Side-chain substitutions in a minibinder against 3-deoxy-D-manno-octulosonate 8-phosphate phosphatase

The surface that this binder covers on bacterial 3-deoxy-D-manno-octulosonate 8-phosphate phosphatase includes a short strand with accessible backbone, neighbouring helices and loops bearing charged side chains, and a hydrophobic loop near the amino terminus. The binder is a helical protein of 69 residues. Every statement about binding comes from a modelled interface, so structures and outcomes alike are computed, not measured.

Target sequence: MPMTMQLPFPDLSRIRLLLVDVDGVLTDGGLYYFAEQDFALRFHVRDGLGLRRAVEAGIIGGVVSGRSSPQVRRRAEELGLEEIHLAVRDKGAVVREILERREIAGEQACFIGDDVVDLPAMALVGLPVAVADAVTEVRRAARLVTRASGGQGAVREVIDLLLAERRNADHPRESQP

Starting binder sequence: QSEEEEAAEYFAIYYSFQEEFYDLREEKGDPDYGLTSYFDSLSEEQRKEYASVMARLYEYLAKKAAELQ

A model of the two together, with the target as the first chain:
């Protein structure tokens, strides 16, 4: 590859770790309160298939959430996510610990967020991503902003790009006119 | 103008490249059309503009990231 063809953005094919926020990223941020029960969360099935495919491709998946909920743990476990971090007070500290323990460089990690509590985690990764409806400060901290909003397939959208770049890196495309 | 206002101008340019990428990806209907494919399709002048904008945004993002640590 000629030097003038180097990418001015993170090499998505090198991503080995995908960490996502839950509220406002895997969900639309809504909570369904019931009179006598805990709340419910809505997860998008396209994100689920995407995360399974990312894991099958060898990407380590995880959630980093300030909320403690059995629904999130159940969803993360059924999708094969190895990093499940709930009731997190400092998302940056958690991401730093994961990177150190797994010996993964920040440039090989992606974090998808939607609100200011995600900024410390986003600052530690080479591919900080904001969902379409993330707050402005978070979108301006991202190197990629999705077209889909949180809970509407945004995580799937990112995964499809990661896997496309992996396939292209494994089987370089011929030049096209 | 302020640092934030200058960054906003560069973000607007970056977002226009990103929107063009998403439009082309959807138009082609090719699941393998990624950011590398898009970047390779740009003219040399467009690549220079993209790289210049990204260099300025990277400096801004690195500074903001350092402030959070």
């Amino acid at each position: 590859m000629p030097m003038t063809m180097q990418l001015p953005f993170p090499d998505l094919s090198r991503i080995r770790l995908l960490l996502v926020d839950v509220d406002g990223v895997l969900t639309d941020g809504g909570l369904y309160y019931f009179a006598e029960q805990d709340f419910a969360l809505r997860f998008h099935v396209r994100d689920g298939l995407g995360l399974r495919r990312a894991v099958e491709a060898g990407i380590i998946g995880g959630v980093v959430s300030g909320r403690s909920s059995p629904q999130v743990r159940r969803r993360a476990e059924e999708l094969g996510l190895e990093e499940i971090h709930l009731a997190v007070r400092d998302k940056g500290a958690v991401v730093r610990e994961i990177l150190e323990r797994r010996e993964i460089a920040g440039e090989q990690a992606c974090f998808i967020g939607d609100d200011v509590v995600d900024l410390p985690a986003m600052a530690l990764v080479g591919l900080p991503v904001a969902v379409a409806d993330a707050v402005t400060e978070v979108r301006r901290a991202a190197r990629l902003v999705t077209r889909a909003s949180g809970g509407q397939g945004a995580v799937r959208e990112v995964i499809d790009l990661l896997l496309a770049e992996r396939r292209n890196a494994d089987h370089p495309r011929e030049s096209q006119p | 103008q302020s640092e934030e206002e200058e960054a906003a101008e560069y973000f607007a340019i970056y977002y226009s490249f990103q929107e063009e990428f998403y439009d082309l990806r959807e138009e082609k209907g090719d699941p393998d059309y990624g950011l590398t494919s898009y970047f390779d399709s740009l003219s040399e002048e467009q690549r220079k503009e993209y790289a210049s904008v990204m260099a300025r945004l990277y400096e801004y993002l690195a500074k903001k990231a350092a402030e959070l640590q």

At the start, the binder's first helix hydrogen bonds to the target strand at Arg143 and Val145 and offers three acidic side chains to target Arg147. Its second helix meets the hydrophobic loop and target Glu165, and its third runs from target Pro8 past Ala141. Each mutant is built on, and compared with, the parent sequence, meaning the best design up to that point.

Changing leucine 35 to phenylalanine and phenylalanine 39 to leucine is predicted to be highly detrimental to binding. In the parent's second helix, Leu35 rests against target Phe9 and Leu12 while its backbone bonds to Glu165, and Phe39 covers target Met5 and Pro8. The mutant cannot be placed reliably on the target. Since the exchange preserves composition, shape probably matters here as well as hydrophobicity.

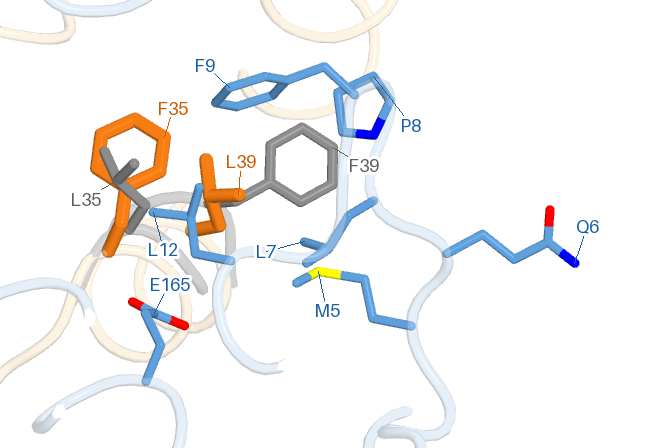
Leucine 35 to phenylalanine and phenylalanine 39 to leucine, with old side chains in gray, new ones in orange, and target residues including Pro8, Phe9 and Leu12 in blue. These views use one predicted model apiece and draw its polar contacts as dashes; only those that persist from model to model count as bonds in the text.

If phenylalanine 39 is changed to methionine alone, the binder is expected to bind worse. Methionine keeps the contact with target Pro8 but loses Met5. A flexible chain may cover this proline-containing loop less well than a flat ring does.

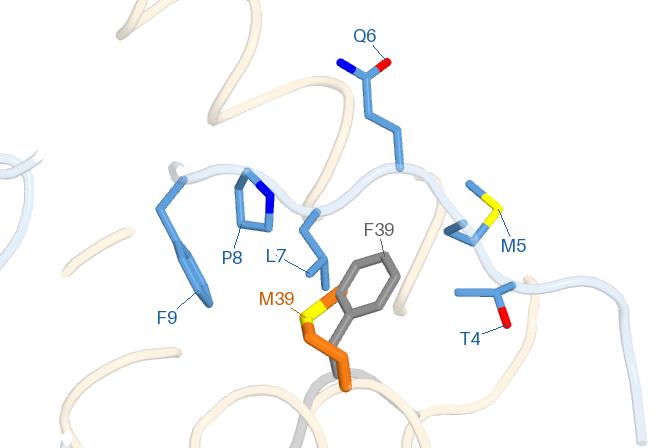
Phenylalanine 39 to methionine, beside target Met5, Leu7 and Pro8.

Introduced together, phenylalanine 11 to tryptophan and arginine 25 to methionine are a major setback for predicted binding. Both lie in the first helix, where Phe11 leans on target Arg140 and Arg25 on target Leu161. No dependable bound arrangement emerges, so the effects of the larger ring and the lost charge cannot be separated.

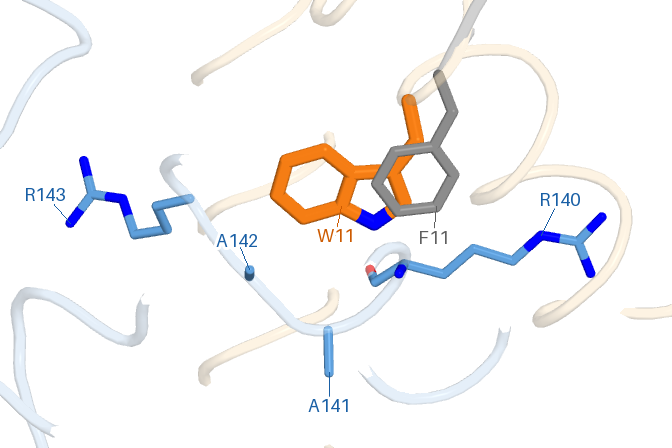
Phenylalanine 11 to tryptophan, near target Arg140 through Arg143.

The binder is altered by tyrosine 22 to asparagine and glutamine 69 to tryptophan, and its modelled grip is greatly loosened. Tyr22, in the first helix, hydrogen bonds to target Glu157 and the Val145 backbone and lies against Arg147, whereas the terminal Gln69 only grazes the target. The mutant's placement is uncertain. Asparagine is probably too short to do the tyrosine's work, although the tryptophan may also contribute.

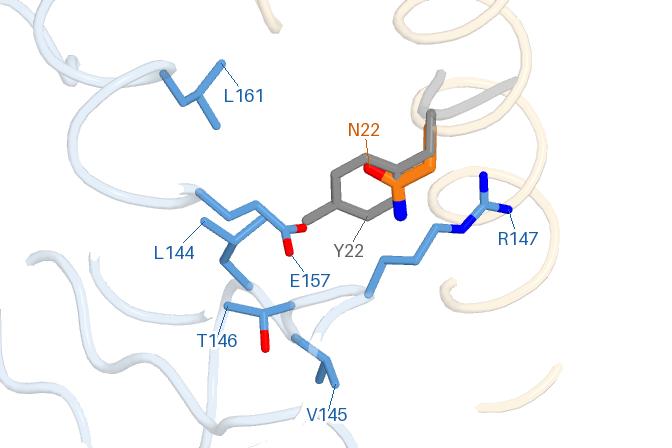
Tyrosine 22 to asparagine, among target Val145, Arg147 and Glu157.

Leucine 61 to valine is predicted to enhance affinity. Both side chains reach from the third helix to target Ala141, and elsewhere binder Tyr15 loses a hydrogen bond to the backbone of target Arg139. A shorter side chain may let the helix settle more comfortably, but the contacts do not explain the gain. Val61 joins the parent sequence.

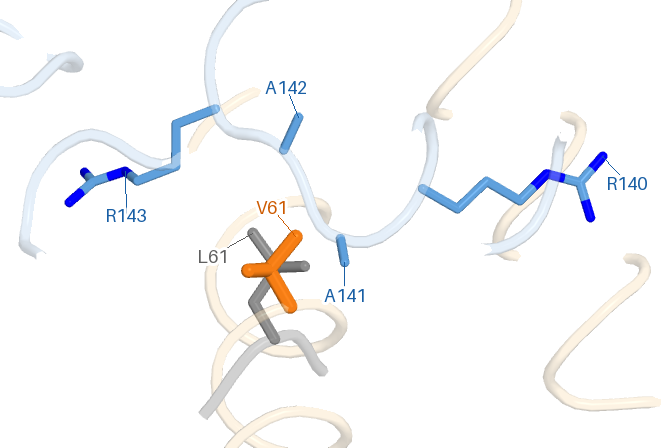
Leucine 61 to valine, with target Arg140, Ala141 and Ala142.

Changing glutamine 18 to histidine and leucine 35 to glutamine is computed to be very harmful to binding. In this parent, Gln18 of the first helix makes only light contact with target Leu144 and Val145, while Leu35 still sits on target Phe9 and Leu12. The mutant yields no trustworthy complex. A polar amide would suit that hydrophobic patch poorly, though the histidine cannot be cleared of a role.

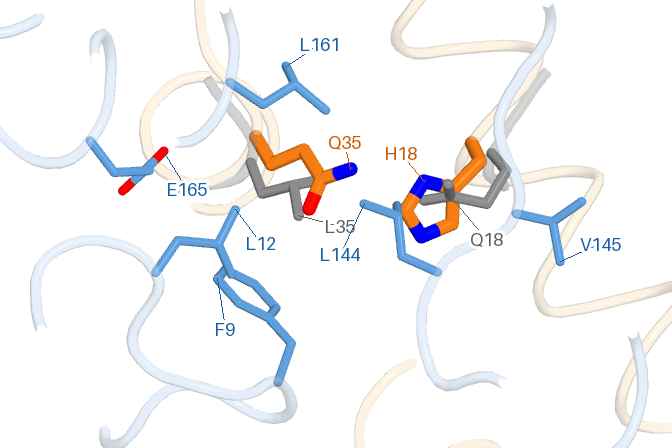
Leucine 35 to glutamine and glutamine 18 to histidine, overlaid on the earlier design's pose, with target Phe9, Leu12, Leu144 and Val145.

If proline 31 is changed to tryptophan and threonine 36 to glutamate, the binder is predicted to bind far worse. The backbone of Pro31, in a loop, bonds to target Arg167. Thr36, in the second helix, touches target Leu7 and Arg173 and bonds to Glu165 through both backbone and side chain. The new contacts cannot be assigned with confidence, but repulsion from Glu165 and a less rigid loop are both plausible causes.

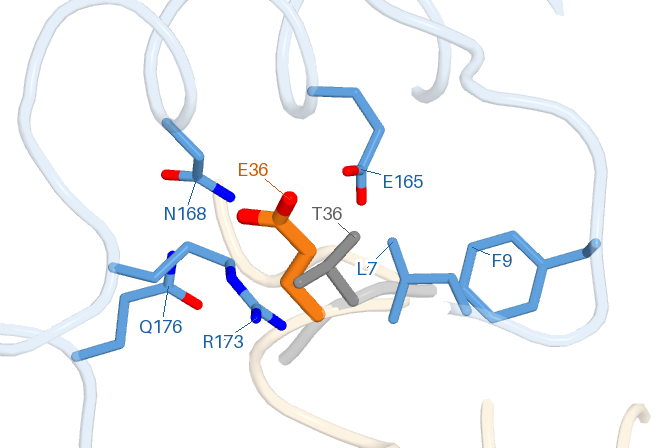
Threonine 36 to glutamate, overlaid on the earlier design's pose, near target Leu7, Glu165 and Arg173.

Introduced into the third helix, leucine 57 to histidine and tyrosine 58 to phenylalanine are a predicted improvement for binding. Leu57 has no lasting contact, whereas histidine lies against target Arg140 and hydrogen bonds to its backbone, which a leucine side chain cannot do. The ring at 58 keeps target Arg143 and trades Phe9 and Pro10 for Ala142. Binder Tyr14 also gains a bond to the backbone of target Leu144, while some packing elsewhere is lost. The histidine's bond is an attractive explanation, but neither substitution is tested alone. Both are carried forward.

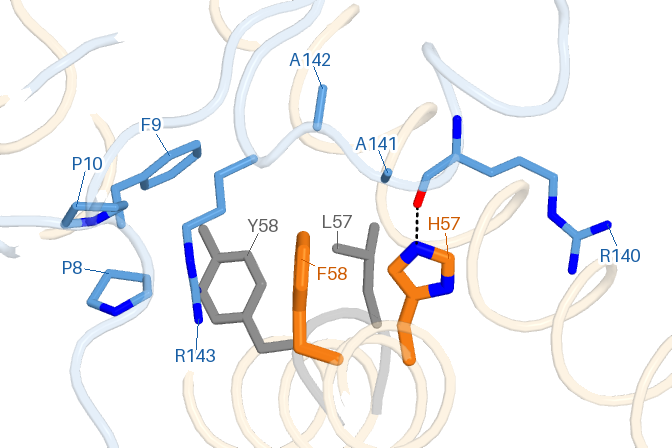
Tyrosine 58 to phenylalanine and leucine 57 to histidine, with target Phe9, Arg140, Ala142 and Arg143.

Tyrosine 60 to glutamine and valine 61 to tyrosine together loosen the binder's predicted hold. Neither residue at 60 engages the target consistently. Tyr61 retains target Ala141 and adds Arg140, so extra contact is no guarantee of benefit. The result fits a preference for a compact side chain at 61, although an indirect effect from position 60 remains possible.

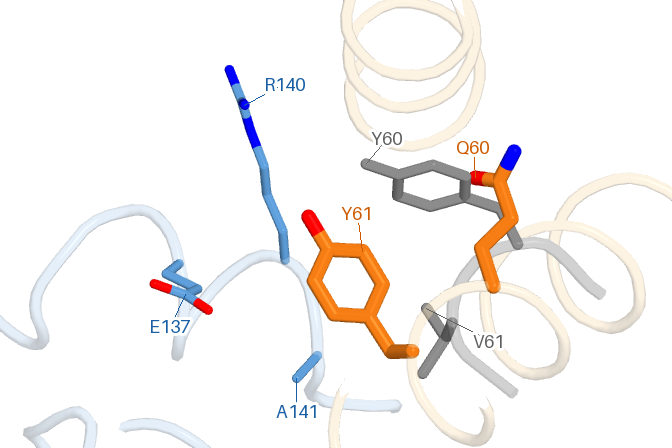
Valine 61 to tyrosine and tyrosine 60 to glutamine, near target Glu137, Arg140 and Ala141.

Arginine 47 to valine with alanine 55 to glutamate is predicted to raise affinity over the parent sequence. In the third helix, Arg47 has no stable partner on the target, while valine reaches Pro8; position 55 stays out of steady contact. Binder Met54 gains packing against target Phe9 and Arg143, though Tyr14 gives up its bonds to the backbone of target Arg143 and Leu144. Better nonpolar coverage of the loop may account for the gain, but the credit belongs to the pair, and both enter the parent sequence.

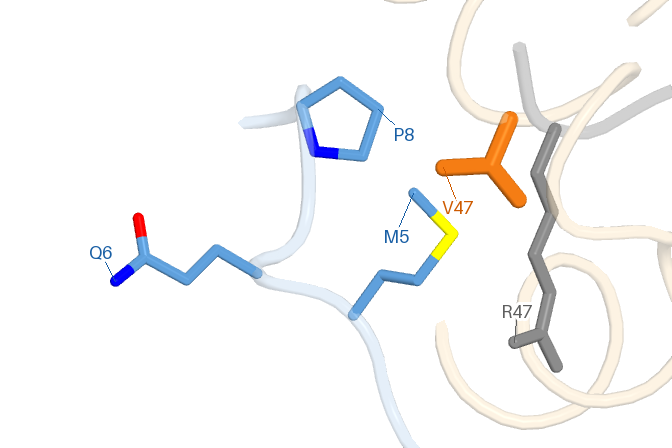
Arginine 47 to valine, beside target Met5, Gln6 and Pro8.

Changing aspartate 32 to methionine and phenylalanine 39 to tryptophan is expected to be strongly detrimental to binding. In the binder's loop, methionine still touches target Arg167 and keeps the backbone bond to Asn168, but it cannot form aspartate's salt bridge to that arginine. Binder Pro31 loses its bond to Arg167 too. Trp39 retains target Leu7 but leaves Pro8, so the damage could come from either site or both.

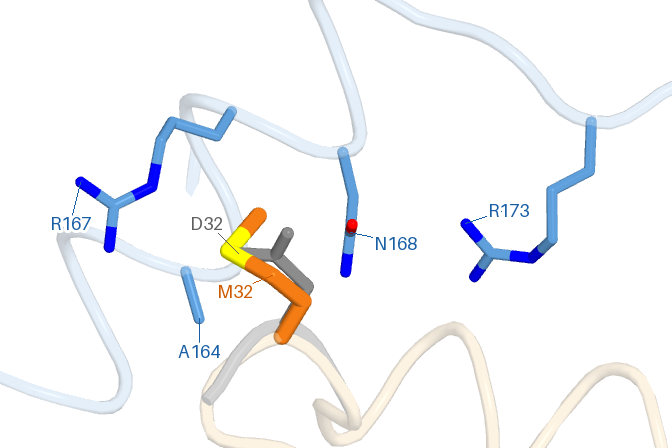
Aspartate 32 to methionine, with target Arg167, Asn168 and Arg173.

If lysine 48 is changed to glutamate and methionine 54 to isoleucine, the binder is predicted to bind less well. Position 48 has no persistent target contact in either form. Further along the third helix, Met54 spans target Phe9 and Arg143, whereas isoleucine merely brushes Pro8 and Arg143. The shorter, branched side chain probably lacks the reach to link loop and strand.

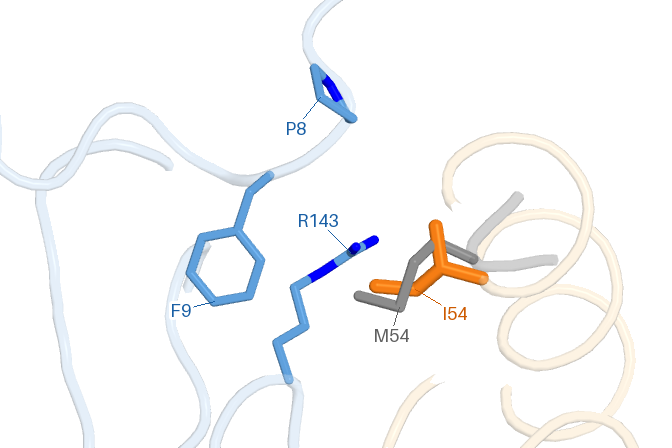
Methionine 54 to isoleucine, with target Pro8, Phe9 and Arg143.

Introduced into this binder, glycine 34 to serine and lysine 48 to glutamate are roughly neutral for predicted binding. Serine turns a glancing loop contact with target Glu165 into a closer one, Glu48 again finds no partner, and binder Met54 loses target Phe9. The apparent tolerance of Glu48 points to isoleucine as the likelier problem in the preceding mutant. Neither substitution is kept.

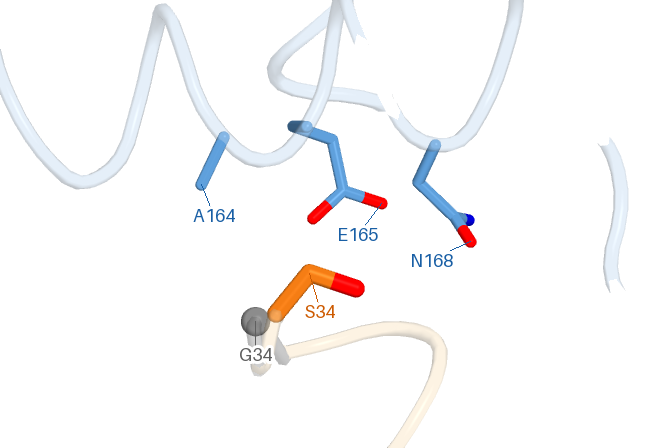
Glycine 34 to serine, near target Ala164, Glu165 and Asn168.

The binder is altered by phenylalanine 21 to tryptophan, and its computed grip weakens sharply. Either ring meets target Leu161 from the first helix, but the neighbours change. Binder Tyr22 loses its bond to the target Val145 backbone, Arg25 leaves target Leu161, and Pro31 loses its bond to target Arg167. Despite some new packing by binder Tyr22 and Leu35, the larger ring appears to push nearby interactions out of alignment.

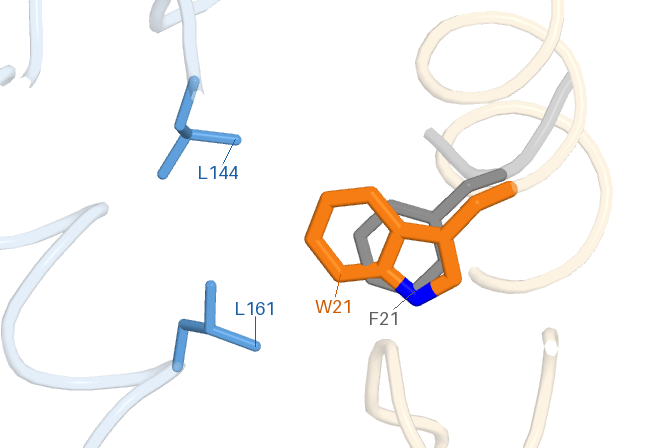
Phenylalanine 21 to tryptophan, beside target Leu144 and Leu161.

Alanine 51 to tryptophan is predicted to reduce affinity. Alanine already reaches target Pro8 from the third helix. Tryptophan adds target Leu7, but binder Met54, a turn away, loses target Arg143. Bulk here may disturb how the helix sits across the loop and strand.

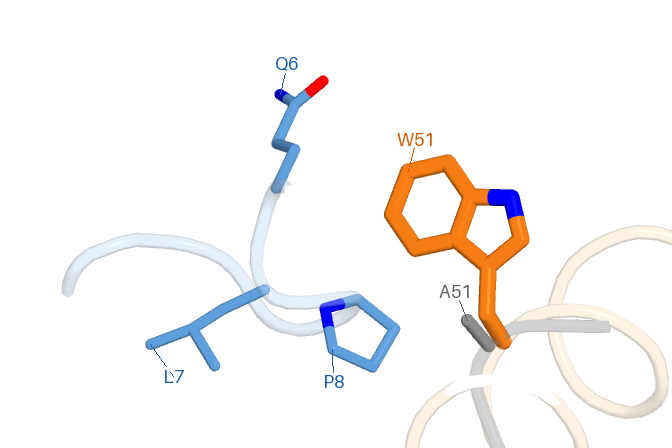
Alanine 51 to tryptophan, with target Gln6, Leu7 and Pro8.

Changing valine 47 to glutamine and methionine 54 to isoleucine is modelled as detrimental to binding. Glutamine gives up target Pro8 and only skims Met5, while isoleucine contacts Pro8 in place of Phe9 and Arg143. Between them, binder Tyr50 loses target Pro8 and Phe9, and the backbone partners of binder Tyr14 and His57 also change. Poorer coverage of the hydrophobic loop is a reasonable inference, with each substitution's share unresolved.

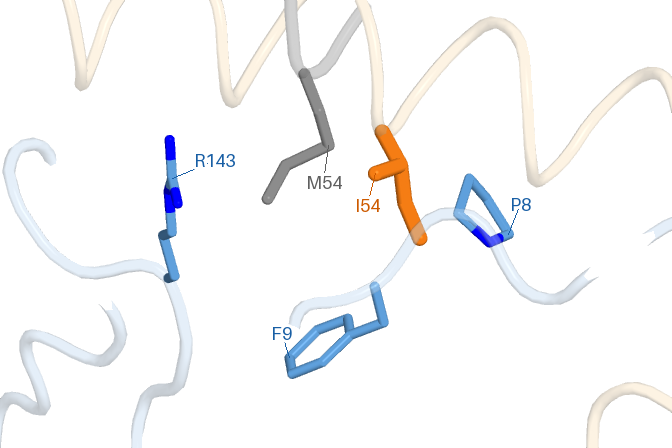
Methionine 54 to isoleucine, near target Pro8, Phe9 and Arg143.

If lysine 48 is changed to glutamine and glutamine 69 to lysine, the binder is expected to bind about equally well. Position 48 remains without a regular contact, and the terminal residue loses only a faint touch on target Arg96. Both seem peripheral to the interface, and the parent sequence is retained.

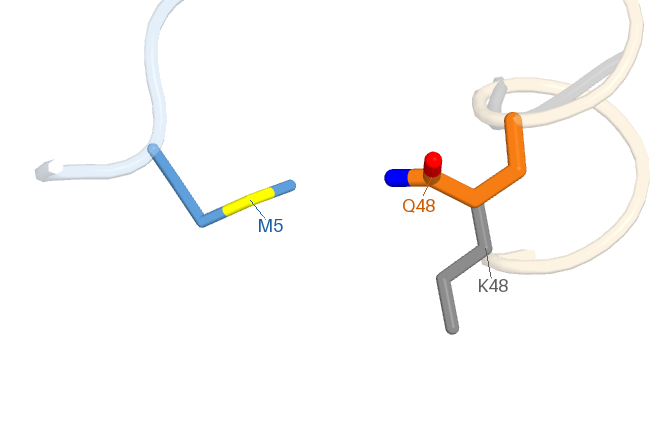
Lysine 48 to glutamine, with target Met5.

The best design carries arginine 47 to valine, alanine 55 to glutamate, leucine 57 to histidine, tyrosine 58 to phenylalanine and leucine 61 to valine, all in the third helix. It is predicted to bind far better than the starting design, and its interface is modelled with confidence.

Final binder sequence: QSEEEEAAEYFAIYYSFQEEFYDLREEKGDPDYGLTSYFDSLSEEQVKEYASVMERHFEYVAKKAAELQ

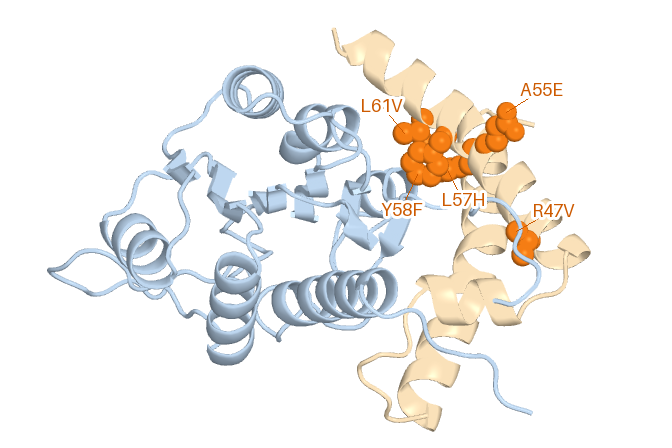
The whole final complex, with the target in pale blue, the binder in pale orange, and side chains that differ from the start as orange spheres.

The predictions favor a binder that hydrogen bonds to the target backbone from Arg140 to Val145, here through Tyr14, Gln18, Tyr22 and His57. The best design also pairs acids with the target's arginines: binder Glu19, Asp23 and Glu26 with Arg147, Asp32 with Arg167, and Asp30 with Arg173. Opposite target Glu165, it keeps the neutral, hydrogen-bonding Thr36.

Hydrophobic positions are favored when their size fits. Over the target's amino-terminal loop, that means leucine at binder position 35, phenylalanine at 39, valine at 47, tyrosine at 50, alanine at 51 and a long methionine at 54. Phenylalanine suits position 21 against target Leu161, and Phe58 and the compact Val61 cover target Ala141. The clearest things to avoid are tryptophan at 21 or 51 and methionine at 39. Paired substitutions also argue, less directly, against shortening 22 or 54, removing the acid at 32, making 35 polar, adding an acid at 36 or enlarging 61.